Target, a KGK family protein from Pleurocapsales: MELNEFLKQCEDDDVLCWKENLFKFKTIKYAIEYTFIHKIGNKITESLKQHHNINISDTNWFENGIPFSILKSGYKGWQKGKLKIKVVLEFEPDEPEKPESPLDDIRQDINEKNI

Starting binder, an antibody Fv: VH: QVQLVQSGAEVKKPGSSVKVSCKASGGTFSNYMISWVRQAPGQGLEWMGRIVTVYDIANYAQKFQGRVTITADESTSTAYMELSSLRSEDTAVYYCASKNFYRSDNDDDYDIWGQGTMVTVSS VL: DIQMTQSPSSLSASVGDRVTITCRASQGDDDDVAWYQQKPGKAPKLLIYDASRLHTGVPSRFSGSGSGTDFTFTISSLQPEDIATYYCQQEDLTSATFGGGTKVEIK

Co-folded model of the target and the binder:
Amino acid sequence: MELNEFLKQCEDDDVLCWKENLFKFKTIKYAIEYTFIHKIGNKITESLKQHHNINISDTNWFENGIPFSILKSGYKGWQKGKLKIKVVLEFEPDEPEKPESPLDDIRQDINEKNI
Amino acid sequence: QVQLVQSGAEVKKPGSSVKVSCKASGGTFSNYMISWVRQAPGQGLEWMGRIVTVYDIANYAQKFQGRVTITADESTSTAYMELSSLRSEDTAVYYCASKNFYRSDNDDDYDIWGQGTMVTVSS
Amino acid sequence: DIQMTQSPSSLSASVGDRVTITCRASQGDDDDVAWYQQKPGKAPKLLIYDASRLHTGVPSRFSGSGSGTDFTFTISSLQPEDIATYYCQQEDLTSATFGGGTKVEIK
């Protein structure tokens, strides 16, 4: 899983807030990444099997990709490669990021609560 | 390529605690999910819990919640399982087992088991 | 925690027979099911993962199928070296559960 530039600057113990719920950034990263790597890959393969009896034995859609060959219209033949799904988690601030905030102490207090 | 070596057998009294170690070699320890599985004599496999070292997140089977603590030390590539308030029914072989959290092009590092640690709880 | 009901608890079959073992999960939305083989005095060995995928080096006579709550493990032609106890396991974001096991013997 890739992160945008905003989230690359975040740490695992940084705190997220949804409504009144506080939790660590690592909790969401774990839930998303586990689900895509260990659950969704199999669902994609099963959907292809059910749709046209496309029986792909590999489920590694999200990391190394699955070997495929593509024949593009107007090209001389099959091009070998990998078909890979890229998951990007992004945070888009409502306003531009402000340098050096007096609120840094609030982050420290939340981390000490060990949520 | 990945190997898991566990600490030696232990004999414990009821009410005490045991801490079993699981040292990993080969591979990238920070990518491991390490599960603890026990087996009482003549009985089936029982999943106790798992640590996901990528995120330093541990989860426990409901049966063991409150008695078990699973940790990992990246500097020594070692996972630990501590079981407290021991009873005679905790007599079992305790296994650690690893998977890579990230899947590779093949599954060679999907199923690595330690040798097991016999823990005997007797008065 | 999800419950895994595995049946039968034991079976006896002849060499060459088709052997079928089933597991039923108490909740039916996850295909992250594995099948393990364990011989006496040994650690378990993974045979099947993601319900139907053979682990590296596992003979093709072993297979798995199923989705939702009902999962099946099959040995198409039982061999003498297949004498073992077999376990299903479901694994999730926060938990995992083994079935009760099936002891397979040769008649």

The site lay along the target's helical residues from Lys26 to Glu46 and the nearby loops. At the start, the heavy chain covered Tyr30, Glu33 and Ile37, both chains met Tyr34, and acidic light-chain residues gathered around Lys39.

Binder residues carry H: or L: for the heavy or light chain, and target residues have no prefix. Numbering is sequential along each chain and follows no antibody scheme. All structures were modelled, and each effect came from comparing predicted interfaces, with nothing measured. Each variant was built on, and compared with, the best design so far, called the reference.

## Variant 1

H:Y55K/H:F101A/H:Y102F changed three aromatic residues. H:Tyr55 had rested against Lys26, Lys29 and Tyr30 and hydrogen-bonded to Glu33. H:Phe101 had touched Tyr30, Glu33, Tyr34 and Ile37, and H:Tyr102 had met Ile37 and Glu63.

In short, the prediction was much worse binding. No reliable placement emerged, so the loss could not be traced to one swap, though removing two well-packed rings probably cost considerable contact surface.

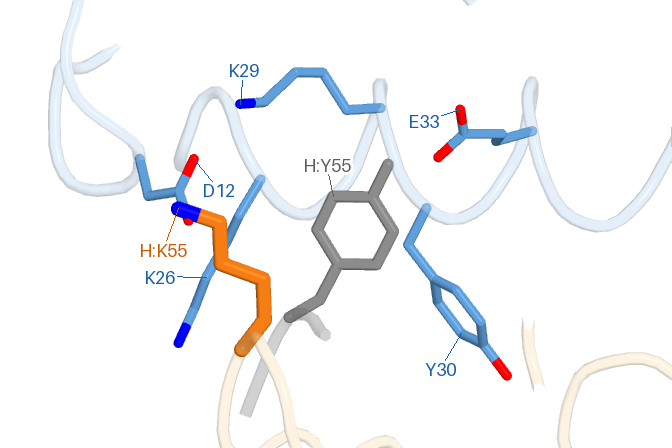
H:Y55K laid onto the earlier pose near Lys26, Tyr30 and Glu33, with the old side chain gray, the new one orange and target residues blue. These views use one predicted model apiece and draw its polar contacts as dashes; some don't hold up in repeat predictions, and the text doesn't count them.

## Variant 2

H:F101L/H:S104I/L:S52K revisited H:Phe101, whose backbone also hydrogen-bonded to His38. H:Ser104 had only grazed Asn60 and Asn64, and L:Ser52 had no lasting contact.

The binder's predicted hold on the target was stronger, and this became the reference. H:Leu101 kept Tyr30, Tyr34 and the His38 bond. H:Ile104 settled against Ile37 and His38 and made a backbone hydrogen bond to Asn60, while L:Lys52 formed a salt bridge with Glu46. Putting two nearly idle positions to work may have outweighed the loss of a salt bridge between L:Asp92 and Lys39.

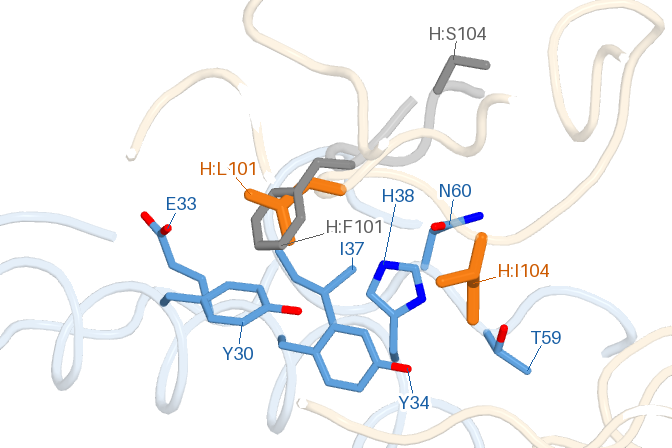
H:F101L/H:S104I beside Tyr30, Tyr34, Ile37, His38 and Asn60.

## Variant 3

H:V54I/H:Y55T altered neighbours in CDR-H2. H:Val54 had brushed Asp12, whereas H:Tyr55 now spanned Asp12, Lys26, Lys29, Tyr30 and Glu33.

The modelled interaction was greatly weakened, and the complex had no dependable structure. Threonine keeps a hydroxyl but has neither tyrosine's reach nor its flat face, which made position 55 the likelier cause.

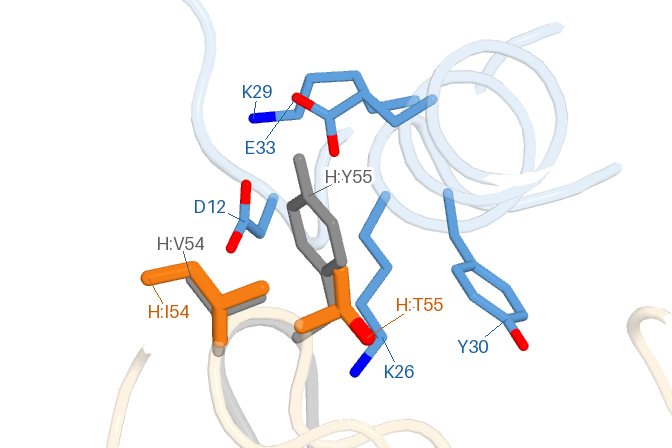
H:V54I/H:Y55T laid onto the earlier pose near Asp12, Lys26, Tyr30 and Glu33.

## Variant 4

H:R50P/L:E91D replaced H:Arg50, which had hydrogen-bonded to Tyr30, and L:Glu91, whose backbone had bonded to Lys39.

On this prediction, the pair would make binding far weaker. The binder could not be placed with confidence. Proline cannot donate arginine's hydrogen bond and may have distorted the strand, although the shorter acid at L:91 could also have contributed.

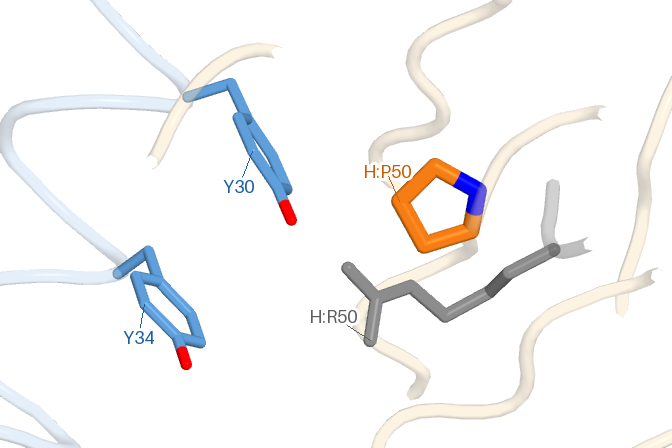
H:R50P beside Tyr30 and Tyr34.

## Variant 5

H:T53I/H:V54K changed two peripheral residues. H:Thr53 had made no consistent contact, and H:Val54 had only skimmed Asp12.

With these swaps, engagement was expected to be enhanced, and the variant became the reference. H:Ile53 stayed clear of the target, but H:Lys54 formed a salt bridge with Glu33, and H:Tyr102 gained packing and a hydrogen bond there too. A long, positive side chain reaching this acid was the plausible benefit, though it was never tested alone.

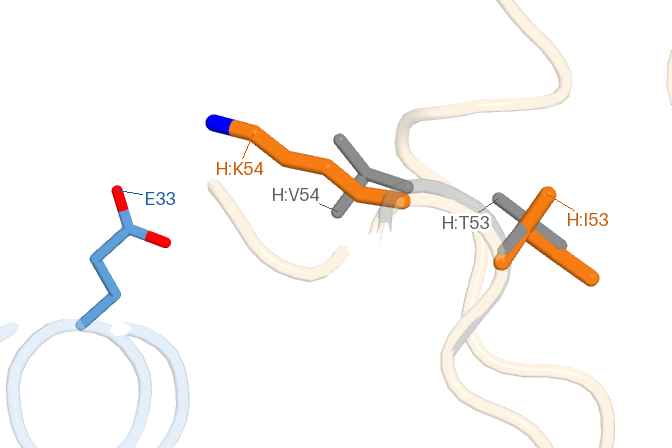
H:T53I/H:V54K near Glu33.

## Variant 6

H:Y55K/H:Y102K/H:R103T removed both tyrosines that hydrogen-bonded to Glu33, along with H:Arg103, which by now only lightly touched Ile37, His38, Asn60 and Asn64.

The variant was predicted to bind far worse, and no trustworthy arrangement was found. Extra lysines might seem to suit Glu33, but they probably could not replace the rings' packing, and position 55 also faced the positive Lys26 and Lys29.

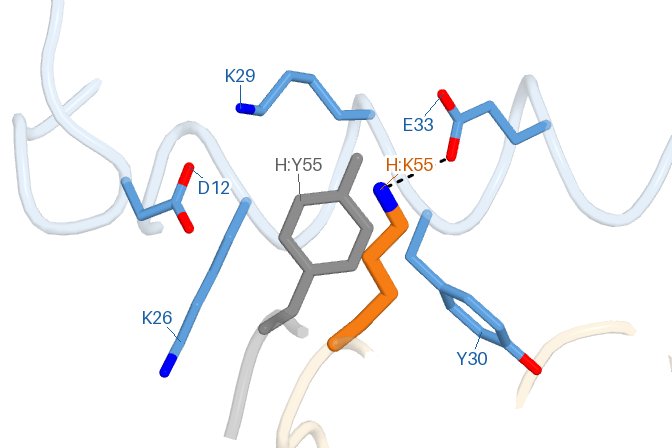
H:Y55K near Lys26, Lys29, Tyr30 and Glu33.

## Variant 7

L:D29E/L:L93F lengthened L:Asp29, which had no regular partner, and enlarged L:Leu93, which had nestled against Tyr30, Ala31 and Tyr34.

The short version was likely worse binding. L:Glu29 still found no partner, and L:Phe93 kept the same neighbours and the backbone hydrogen bond to Tyr30. The contacts did not explain the decline.

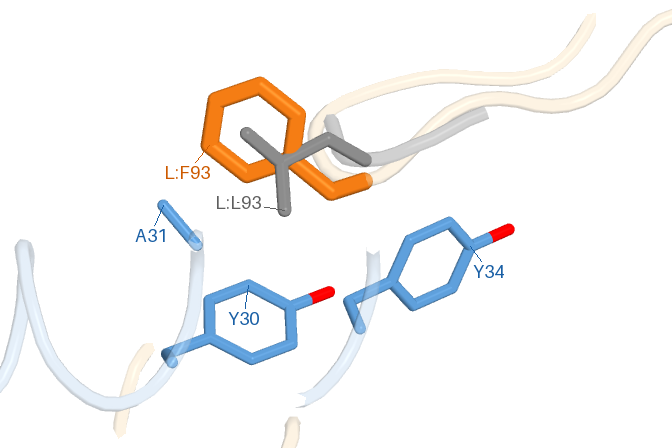
L:L93F beside Tyr30, Ala31 and Tyr34.

## Variant 8

H:Y102K/H:I104W changed CDR-H3. H:Tyr102 had engaged Glu33, Ile37 and Glu63, while H:Ile104 had lain against Ile37 and His38 with its backbone bonded to Asn60.

The computed hold on the target was weaker. H:Lys102 touched only Glu63 and formed no salt bridge. H:Trp104 kept the packing but lost the Asn60 bond, and H:Tyr55 stopped packing against Glu33. Neither added charge nor added bulk appeared to repay those losses.

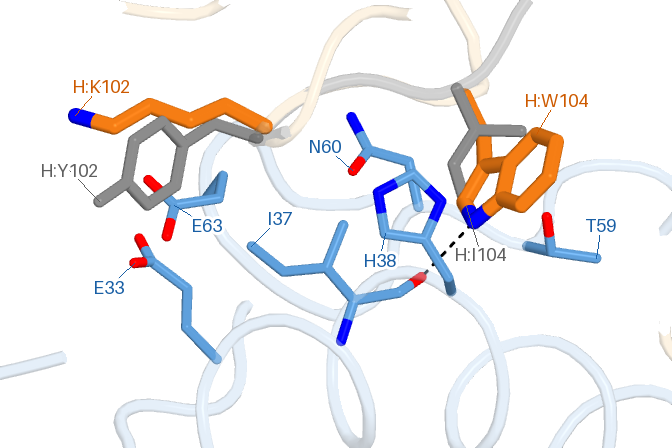
H:Y102K/H:I104W near Glu33, Ile37, His38, Asn60 and Glu63.

## Variant 9

H:L101F/L:L93F put rings in place of the two leucines that had shared Tyr30 and Tyr34.

The predicted interaction was sharply weakened. H:Phe101 regained Glu33 and Ile37, and L:Phe93 kept the leucine's contacts. However, H:Tyr55 lost Lys26, H:Met33 lost Tyr34, and H:Asp105 came near the like-charged Asp58. The drop exceeded that of variant 7, which shared L:L93F, suggesting that the ring at H:101 displaced other contacts even as it made more of its own.

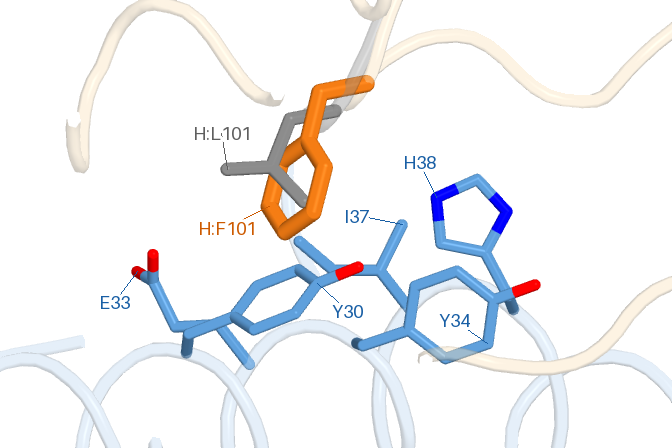
H:L101F beside Tyr30, Glu33, Tyr34, Ile37 and His38.

## Variant 10

H:V52F/L:K52Y replaced H:Val52, which had leaned on Tyr30, and L:Lys52, which had paired with Glu46 while sitting near the positive Lys49.

By this prediction, binding would be much weaker. H:Phe52 still touched only Tyr30, and L:Tyr52 traded the salt bridge for a hydrogen bond. H:Leu101 lost Tyr30, H:Ile104 lost Ile37, and H:Tyr102 no longer packed against Glu33. Crowding near Tyr30 and the missing charge pair were both credible causes.

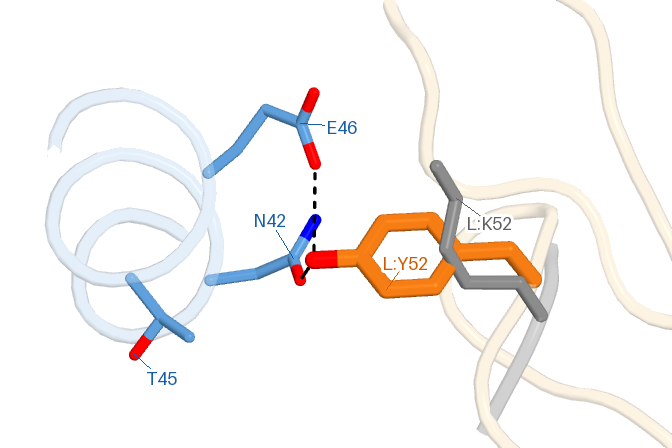
L:K52Y near Asn42, Thr45 and Glu46.

## Variant 11

L:D50Y/L:D92E changed two light-chain acids. L:Asp50 had touched only Asn42, and L:Asp92 had retained just a backbone hydrogen bond to Tyr34.

Engagement with the target was predicted to be enhanced, making this the new reference. L:Tyr50 spread across His38, Asn42 and Thr59 and hydrogen-bonded to the His38 backbone. L:Glu92, one carbon longer, restored the salt bridge to Lys39. H:Tyr102 added a backbone bond to Asn64, though H:Ile104 lost Ile37. Both swaps seemed to supply reach that aspartate lacked.

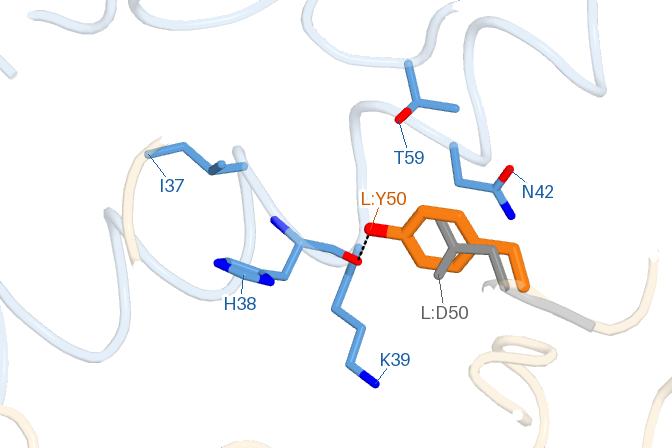
L:D50Y beside His38, Asn42 and Thr59.

## Variant 12

H:R103G/L:Y50F removed the side chain of H:Arg103, now hydrogen-bonded to Asn64, and the hydroxyl of L:Tyr50, the residue bonded to the His38 backbone.

The model marked this variant as binding worse. L:Phe50 lay against His38, Lys39 and Asn42 without that bond. H:Gly103 scarcely met the target, and its neighbours lost their backbone bonds to Asn60 and Asn64. The hydroxyl may have mattered, and glycine may have loosened the loop.

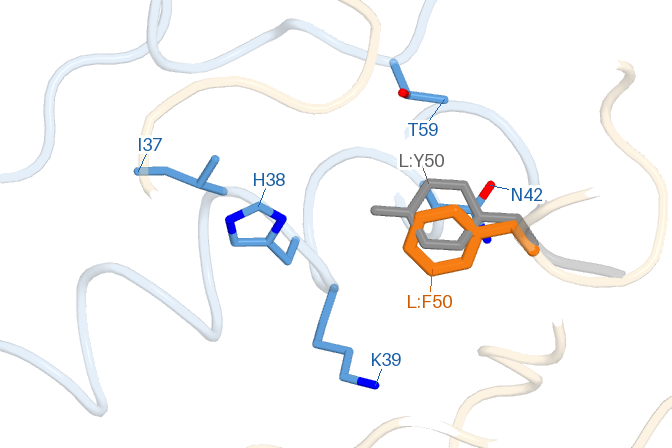
L:Y50F beside His38, Lys39, Asn42 and Thr59.

## Variant 13

H:V52W/L:L93Y enlarged two residues that had flanked Tyr30, with L:Leu93 also touching Ala31 and Tyr34.

In brief, much worse binding was expected. H:Trp52 reached Glu33 and Tyr34, L:Tyr93 hydrogen-bonded to the Ala31 backbone, and light-chain acids gained salt bridges to Lys39 and Lys43. Yet H:Arg50 and position L:93 lost their bonds to Tyr30, H:Asn100 lost its bond to His38, and H:Tyr55 stopped packing against Lys26. The large rings probably shifted the binder out of its close fit.

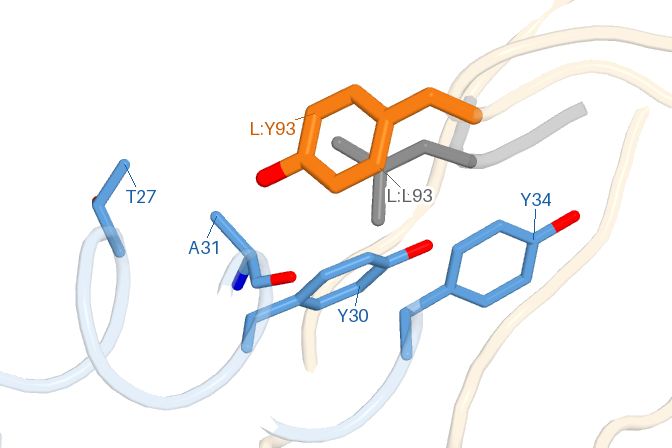
L:L93Y near Thr27, Tyr30, Ala31 and Tyr34.

## Variant 14

H:Y55R/H:L101Q/H:R103T changed H:Tyr55 at Lys26, Lys29, Tyr30 and Glu33, H:Leu101 at Tyr30 and Tyr34, and H:Arg103 at Asn64.

The modelled hold was far weaker. H:Arg55 formed salt bridges with Asp12 and Glu33 but sat near the like-charged Lys29, while H:Lys54 and H:Tyr102 lost their bonds to Glu33. H:Gln101 kept only the backbone bond to His38, and H:Thr103 touched Asn64 without bonding. The new charge pairs apparently could not compensate for lost packing on the target's tyrosines.

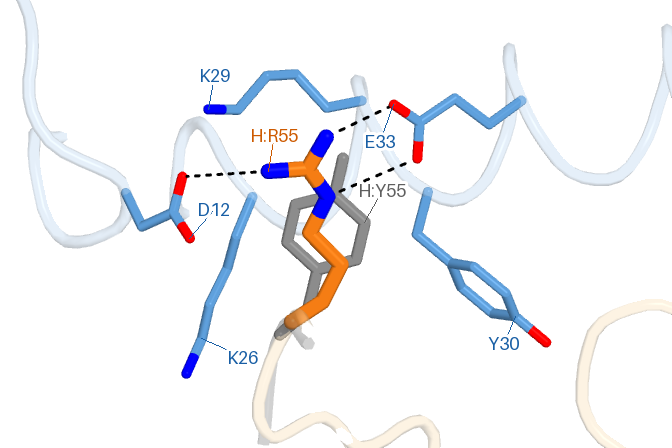
H:Y55R near Asp12, Lys29, Tyr30 and Glu33.

## Variant 15

L:Y50D/L:K52S/L:E92G returned two positions to their starting residues and stripped the side chain from a third. L:Tyr50 had covered His38, Asn42 and Thr59, L:Lys52 had paired with Glu46, and L:Glu92 with Lys39.

The interaction was predicted to be weakened. L:Asp50 touched only Asn42, and both salt bridges disappeared, although L:Gly92 kept the backbone bond to Tyr34. This supported the value of the three side chains as a group.

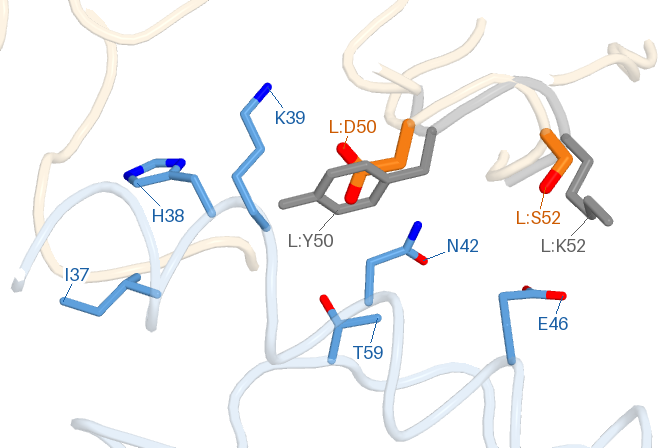
L:Y50D/L:K52S near His38, Asn42, Glu46 and Thr59.

## Variant 16

H:V52W/L:E91W placed tryptophans at H:Val52, beside Tyr30, and at L:Glu91, whose backbone had bonded to Lys39.

On this prediction, binding would be far weaker. H:Trp52 again reached Glu33 and Tyr34, and L:Trp91 added contacts with Tyr34 and His38. As in variant 13, H:Arg50 lost Tyr30 and H:Tyr55 lost packing with Lys26. That repetition pointed to bulk at H:52 as a source of disruption.

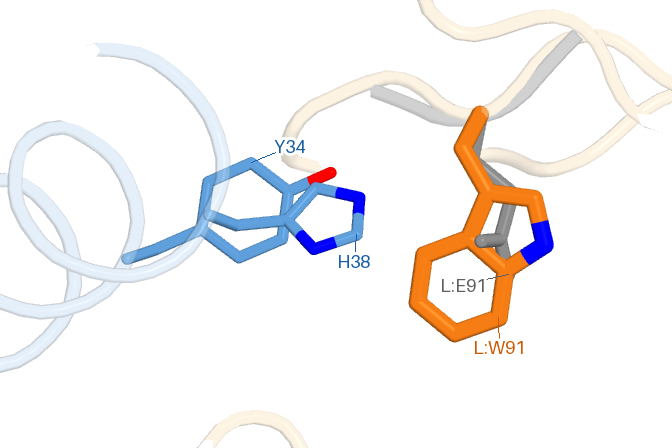
L:E91W beside Tyr34 and His38.

## What the predictions favor

Variant 11 was the best design overall, with a confidently modelled interface and far better predicted binding than the start. It carried H:T53I/H:V54K/H:F101L/H:S104I and L:D50Y/L:S52K/L:D92E.

Its sequence: VH: QVQLVQSGAEVKKPGSSVKVSCKASGGTFSNYMISWVRQAPGQGLEWMGRIVIKYDIANYAQKFQGRVTITADESTSTAYMELSSLRSEDTAVYYCASKNLYRIDNDDDYDIWGQGTMVTVSS VL: DIQMTQSPSSLSASVGDRVTITCRASQGDDDDVAWYQQKPGKAPKLLIYYAKRLHTGVPSRFSGSGSGTDFTFTISSLQPEDIATYYCQQEELTSATFGGGTKVEIK

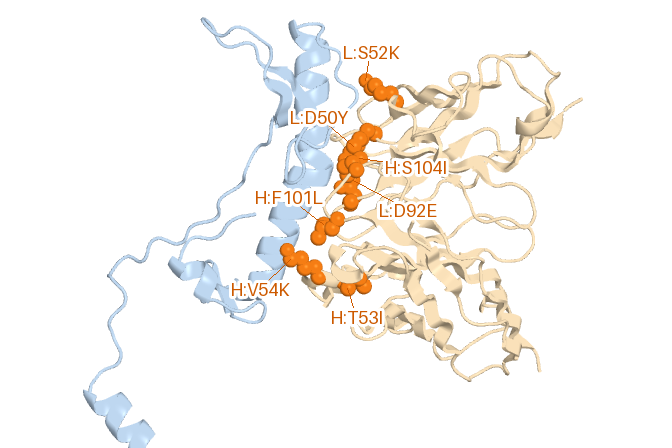
The whole final complex, with the target pale blue, the binder pale orange and side chains that differ from the start as orange spheres.

Because swaps always came in groups, preferences at single positions remained inferences. Around Tyr30 and Tyr34, the predictions favored modest hydrophobic side chains, namely H:Val52, H:Leu101 and L:Leu93, with H:Arg50 hydrogen-bonding to Tyr30. Glu33 was best served by H:Lys54 together with tyrosines at H:55 and H:102, which offered both packing and hydrogen bonds.

Farther along, the predictions favored H:Ile104 and L:Tyr50 against His38, H:Arg103 at Asn64, and complementary charges: L:Asp30, L:Asp32 and L:Glu92 around Lys39, and L:Lys52 and L:Arg53 at Glu46. They argued against replacing H:Tyr55, trading H:Tyr102 for lysine, putting proline at H:50, or crowding Tyr30 and Tyr34 with larger rings. The improved variants mostly gave lightly engaged positions a suitable partner while preserving the central fit.